# Notes on a nanobody against an HD domain protein: reading a helical site of mixed charge

The target is an HD domain-containing protein from Methanomicrobiales, or possibly one domain of it. The chosen site poses a mixed chemical problem. Hydrophobic residues (L132, L136, V137, I140, L155) lie among acids (E133, E134) and a strongly basic group (R138, R144, R147, K148, R152), with Y151 among them. A binder has to cover the greasy patches without burying charges that go unanswered.

The structures and the binding outcomes described here are all computed; none has been measured in a laboratory.

Target sequence: MREQDCIALLRHAGCSEGVIAHCRAVRDLALTYASNPIVDRDLVEAGALLHDIGRGVTHDLHHAEAGGAICRSLGLDDAVAAIVERHIGAGLTTDECSILNLTPCDCMPRTLEEKIVAHADNLVKGTRIITLEERLVRAIALPRRQRKRIYRLALEVELLR

The binder is a nanobody, numbered sequentially along the chain shown.

Starting binder sequence: QVQLQESGGGSVQPGGSLTLSCAASGYTRSITIMGWFRQAPGKENEGVAAILMSTGFTTYADSVKGRFTISRDNAKDTVYLRMNSLKPEDTAIYYCASFSLTRVLLDDFEYWGQGTQVTVSS

In the starting model, binder residues I33, L52, F57 and T59 cover the E133 to I140 stretch. In CDR3, L101 and F109 reach Y151, L105 meets L155, and E110 forms a salt bridge with target R144. This design is the first reference.

## 1. F57L

The swap is in CDR2, where the binder's F57 lies against target E134, V137 and R138. Leucine keeps the hydrophobic character but gives up the aromatic ring.

The variant is predicted to stabilize the complex, and it becomes the reference. L57 still touches E134 and V137 but no longer R138. The smaller side chain probably suits this spot better than the bulky ring.

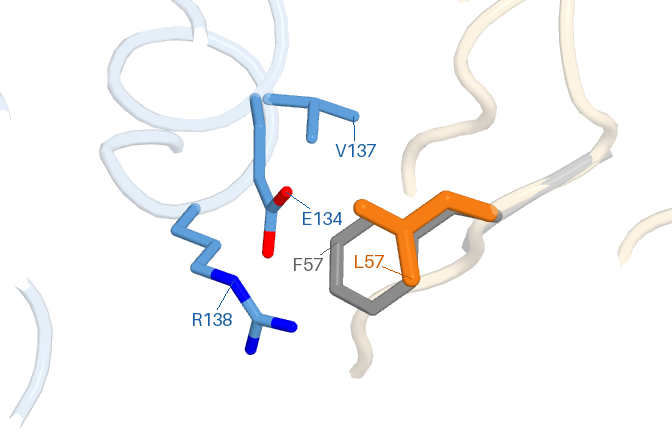
Close-up of F57L with the old side chain in gray, the new one in orange and target residues E134, V137 and R138 in blue. Only one of the repeated predictions is pictured each time, with dashes for its possible hydrogen bonds; a bond that most other predictions lack is treated as absent in the text.

## 2. V104H

V104 sits in CDR3 and makes only slight contact with target Y151. Histidine is larger, polar and aromatic.

By the model, this variant is about as likely to bind as the reference, which stays in place. H104 has no lasting contact with the target. The position probably contributes little, since losing so faint a touch changes nothing noticeable.

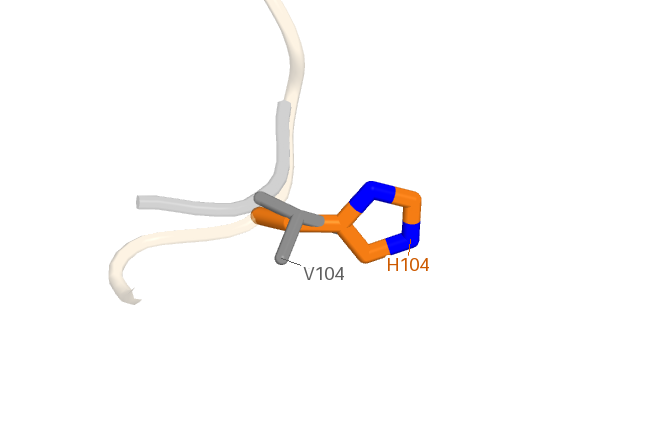
Close-up of V104H, with no target residue close enough to be drawn.

## 3. S100Y

S100, also in CDR3, just grazes target Y151. Tyrosine offers far more surface and an aromatic ring.

The complex is predicted to be neither stabilized nor destabilized, so the reference is unchanged. Y100 touches Y151 as lightly as serine did, while T32 of the binder now reaches E133. The added size apparently finds no firm partner here.

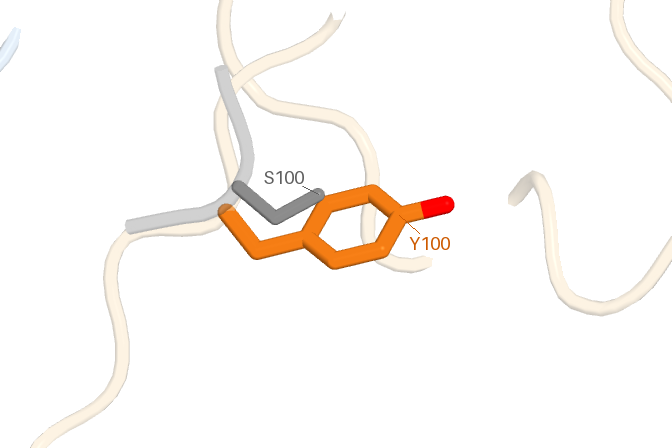
Close-up of S100Y, with no target residue close enough to be drawn.

## 4. L105P

In the current reference, L105 of CDR3 rests against target R152 and L155. Proline is smaller and stiffens the backbone.

The model sees no real difference in binding, and the swap is not carried forward. P105 keeps no lasting contact with the target, so both of leucine's contacts are gone. That this costs so little suggests they are not central to the predicted interface.

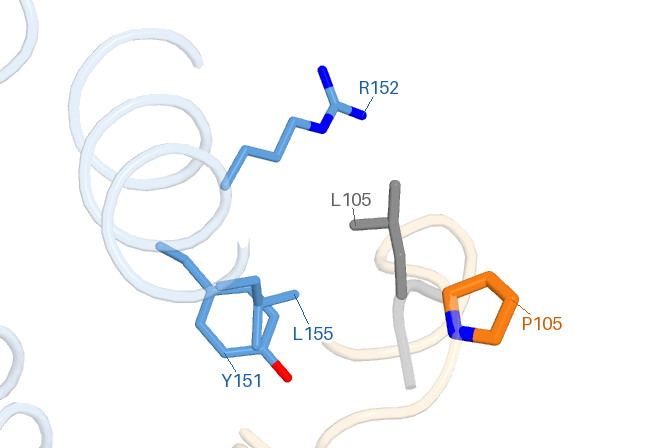
Close-up of L105P with target residues Y151, R152 and L155.

## 5. I51N

I51 is a CDR2 residue that touches target V137 only lightly. Asparagine replaces its hydrophobic side chain with a polar one.

Predicted stability is essentially level with the reference, which remains. N51 has the same light touch on V137. Nearby, L52 gains contact with E134, and the side chain of T59 hydrogen-bonds to the backbone of V137 but leaves I140. These gains and losses may roughly cancel.

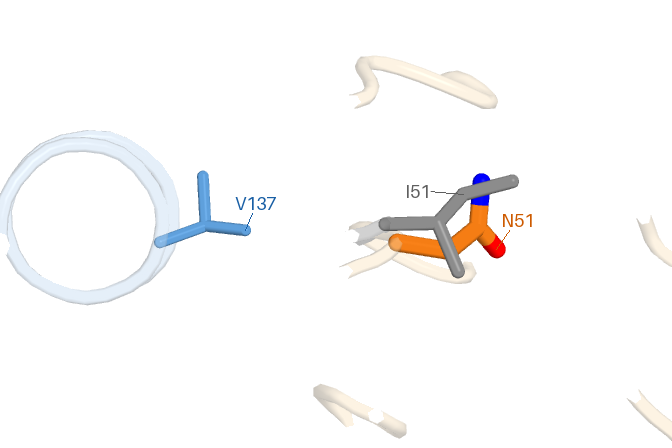
Close-up of I51N with target residue V137.

## 6. L105V

This swap returns to L105, which still lies against target R152 and L155 in the reference. Valine is hydrophobic too, but shorter.

The variant is neither more nor less likely to bind, by the model, and the reference holds. V105 only skims Y151 and L155. As with proline at this position, weaker contact brings no clear penalty, which again hints at a minor role.

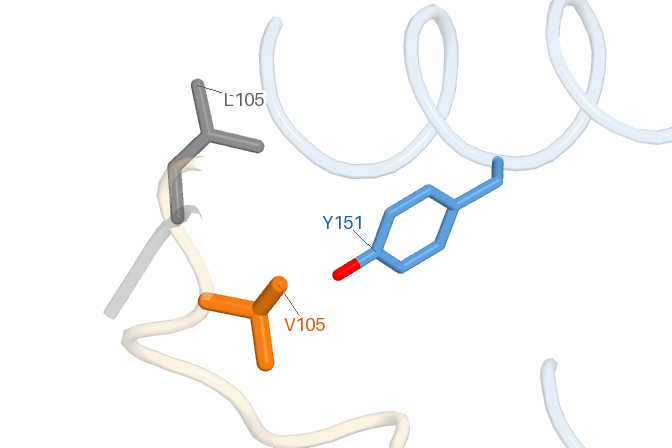
Close-up of L105V, the old binder laid onto the new pose, with target residue Y151.

## 7. T59Y

T59, in CDR2, touches target V137, R138 and I140. Tyrosine is much larger and adds an aromatic ring while keeping a hydroxyl.

This variant is more likely to bind, by the model, and it replaces the reference. Y59 meets the same three residues. Elsewhere, T32 reaches E133, while L57 lets go of V137. The likely benefit is the ring's larger surface over a partly hydrophobic patch.

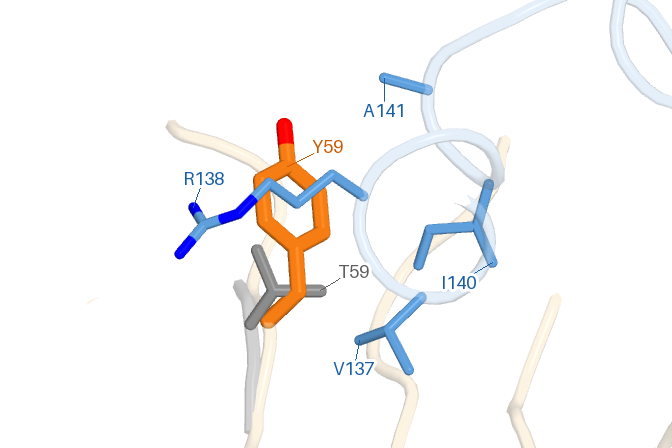
Close-up of T59Y with target residues V137, R138, I140 and A141.

## 8. L57K

L57, the leucine brought in earlier, now touches only target E134. Lysine puts a positive charge beside that acid.

The swap is predicted to destabilize the complex, so L57 stays. K57 does form a salt bridge with E134, and two contacts appear elsewhere: F99 with R147, and a salt bridge from D108 to R144. But K57 also lies near K125 and R128 of the target, and repulsion between like charges may outweigh the attraction.

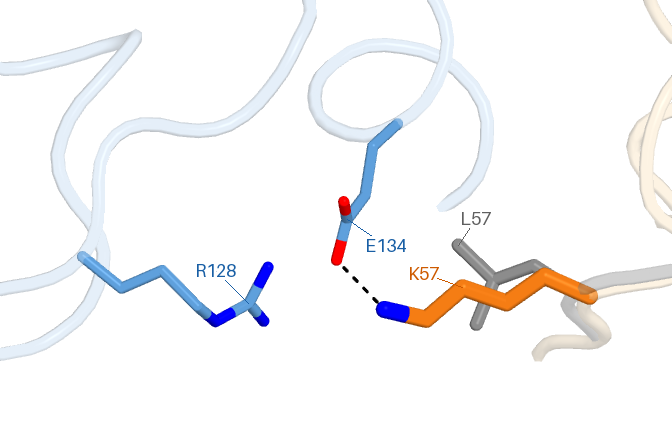
Close-up of L57K with target residues R128 and E134.

## 9. L106E

L106 is in CDR3 and has slight contact with target R152. Glutamate brings a negative charge toward that arginine.

No meaningful change in binding is predicted, and the reference stands. E106 still only brushes R152, and no salt bridge forms. Opposite charge seems to offer little here without a closer approach.

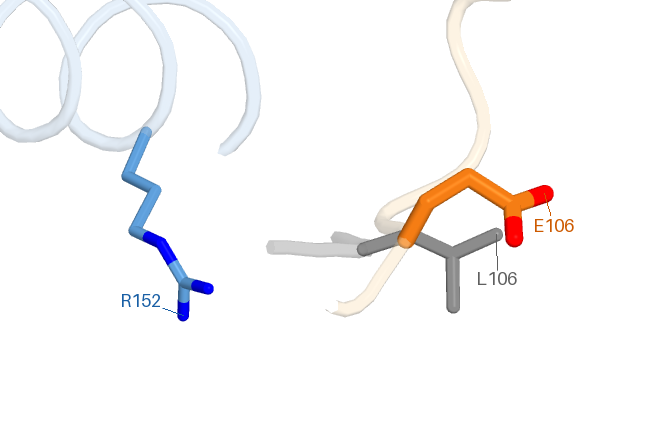
Close-up of L106E with target residue R152.

## 10. R103G

R103 belongs to CDR3 and has no lasting contact with the target. Glycine removes the whole charged side chain.

The complex is expected to be about as stable as before, so the swap is left out. The backbone of G103 gains a hydrogen bond to Y151, while L105 loses its contact with L155. One change may offset the other.

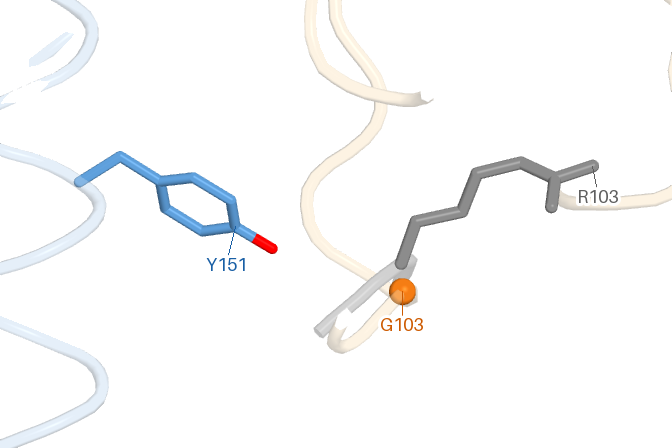
Close-up of R103G with target residue Y151.

## 11. I33L

I33 is the CDR1 residue resting on target L136 and V137. Leucine has the same atoms in a different branching pattern, so this is a conservative swap.

The model predicts a strongly destabilized complex, and I33 is retained. Yet L33 touches the same two residues, and in CDR3 L106 takes over from L105 at L155. These contacts don't account for so large a drop. Sensitivity to side-chain shape is possible, but the model doesn't show it directly.

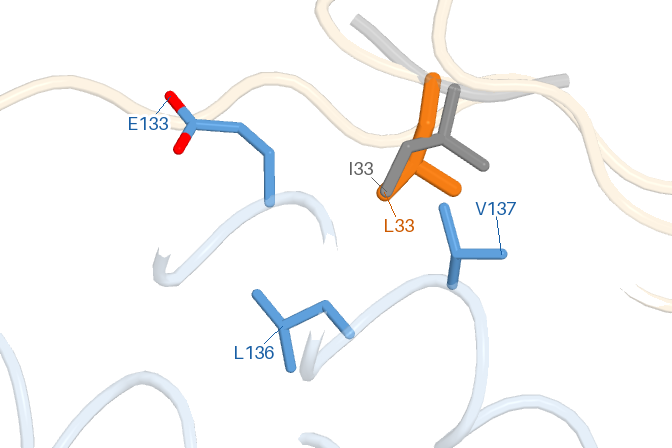
Close-up of I33L with target residues E133, L136 and V137.

## 12. R103V

Position 103 is tried again, from an arginine that still has no lasting contact with the target. Valine is small and hydrophobic.

The variant is predicted to bind about as well as the reference, which is kept. V103 lightly touches Y151. Around it, F99 gains R147, L106 gains Y151 and F109 gains L136, while L105 loses L155. Despite the added contacts, no benefit is predicted, and the contacts alone don't say why.

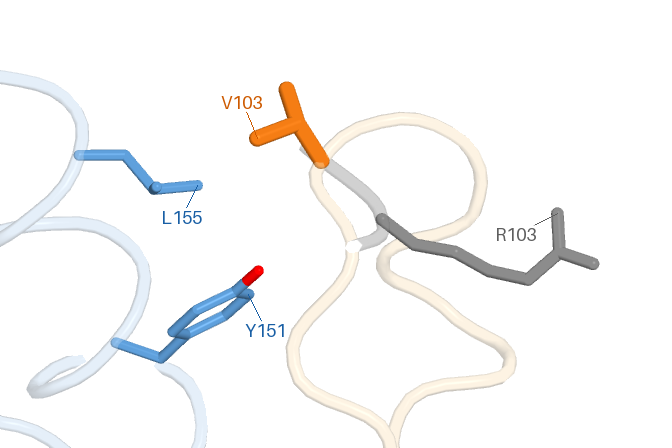
Close-up of R103V with target residues Y151 and L155.

## 13. L52W

L52, in CDR2, lies against target E133. Tryptophan is far bulkier and aromatic.

This variant is much less likely to bind, by the model, and L52 stays. The model finds no placement of the complex it can trust, so new contacts can't be read. The probable reason is size: the space that holds leucine may not admit so large a ring system.

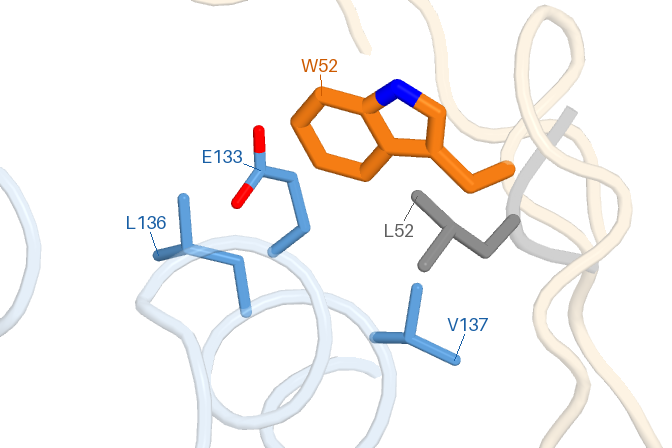
Close-up of L52W with target residues E133, L136 and V137.

## 14. L101R

L101 is a CDR3 residue in contact with target E133, L136 and Y151. Arginine exchanges a hydrophobic side chain for a long, positively charged one.

The swap is predicted to stabilize the complex and becomes part of the reference. R101 forms a salt bridge with E133 and also touches L132. In CDR2, A50 gains V137, and L52 gains E134 and V137. Several contacts go: T32 with E133, Y59 with I140, and L105 with L155. Pairing opposite charges at E133 is the likeliest source of the gain.

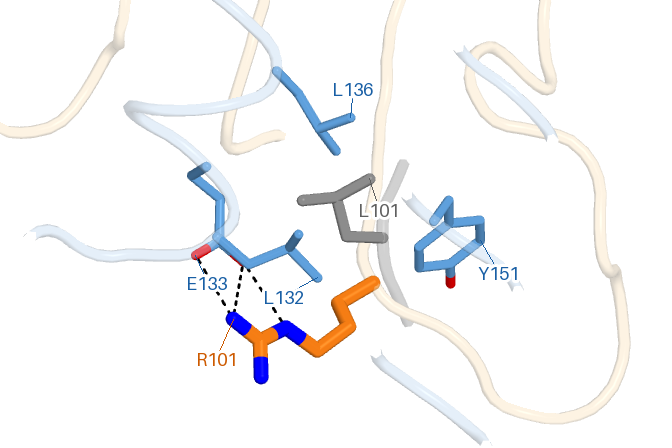
Close-up of L101R with target residues L132, E133, L136 and Y151.

## 15. L106V

In the new reference, L106 lies against target R152, and its backbone hydrogen-bonds to the same residue. Valine is a shorter hydrophobic side chain.

Binding is predicted to be much the same, and the reference does not move. V106 has lost both interactions with R152 and only lightly touches Y151. The interactions at R152 therefore seem to add little to the prediction.

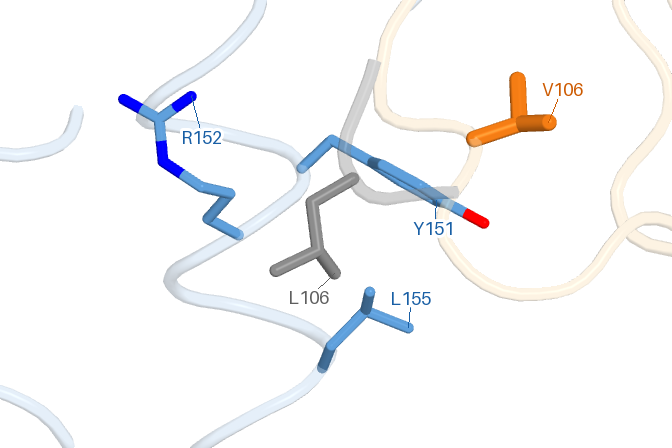
Close-up of L106V with target residues Y151, R152 and L155.

## 16. R29S

R29 is in CDR1 and has no lasting contact with the target. Serine is small and uncharged.

The swap is predicted to leave stability about where it was, and it is not adopted. S29 has no lasting contact either, though L57 now reaches R138. A position this detached from the target would be expected to matter little.

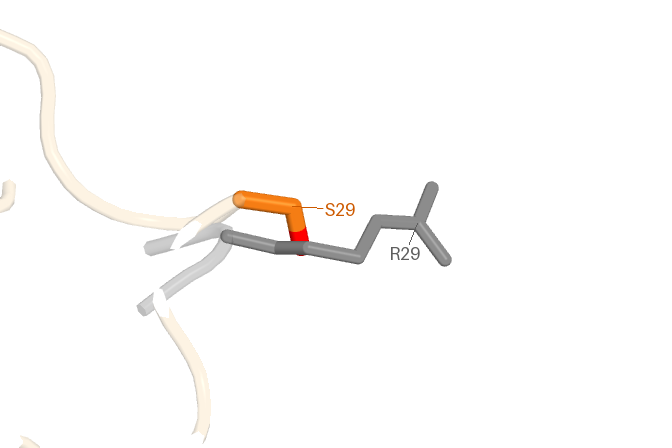
Close-up of R29S, with no target residue close enough to be drawn.

## The best design and what this target wants

The overall best design is the reference from L101R, carrying F57L/T59Y/L101R. It is predicted to bind far better than the starting nanobody.

Final binder sequence: QVQLQESGGGSVQPGGSLTLSCAASGYTRSITIMGWFRQAPGKENEGVAAILMSTGLTYYADSVKGRFTISRDNAKDTVYLRMNSLKPEDTAIYYCASFSRTRVLLDDFEYWGQGTQVTVSS

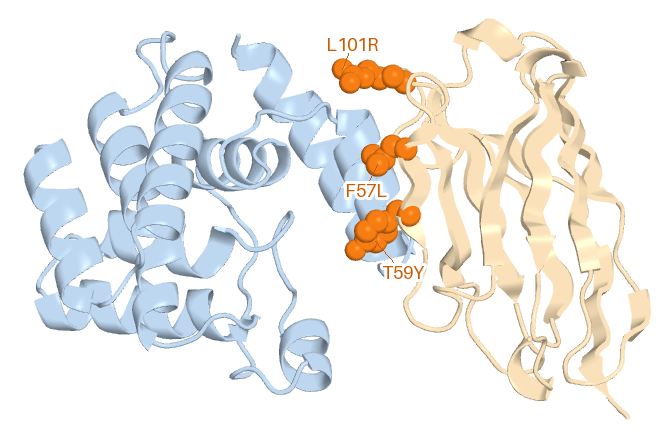
The whole final complex, with the target in pale blue, the binder in pale orange and the side chains that differ from the start as orange spheres.

The predictions favor a compact hydrophobic surface from CDR1 and CDR2 against E133 to I140. Position 33 is best left as isoleucine, since even leucine is predicted to be very costly there, for reasons the contacts leave open. Position 52 favors leucine over bulky tryptophan. At 57, leucine is preferred to both phenylalanine and lysine; a positive charge there can pair with E134 but also sits near K125 and R128. Position 59 favors tyrosine over threonine, using a broad aromatic side chain near V137 and R138.

In CDR3, position 101 favors arginine, which can answer the acid E133. Acidic residues suit the basic side of the site: in the final model D107 pairs with R144 and K148, and D108 with R147. Neither aspartate was varied, so their importance is inferred from contacts alone.

Other positions look more forgiving. The swaps tried at 29, 51, 100, 103, 104, 105 and 106 make no clear predicted difference, though each was judged singly, and some against earlier references. For this target, the predictions advise against adding bulk at 52 or positive charge at 57, and against assuming that an extra contact always means better binding.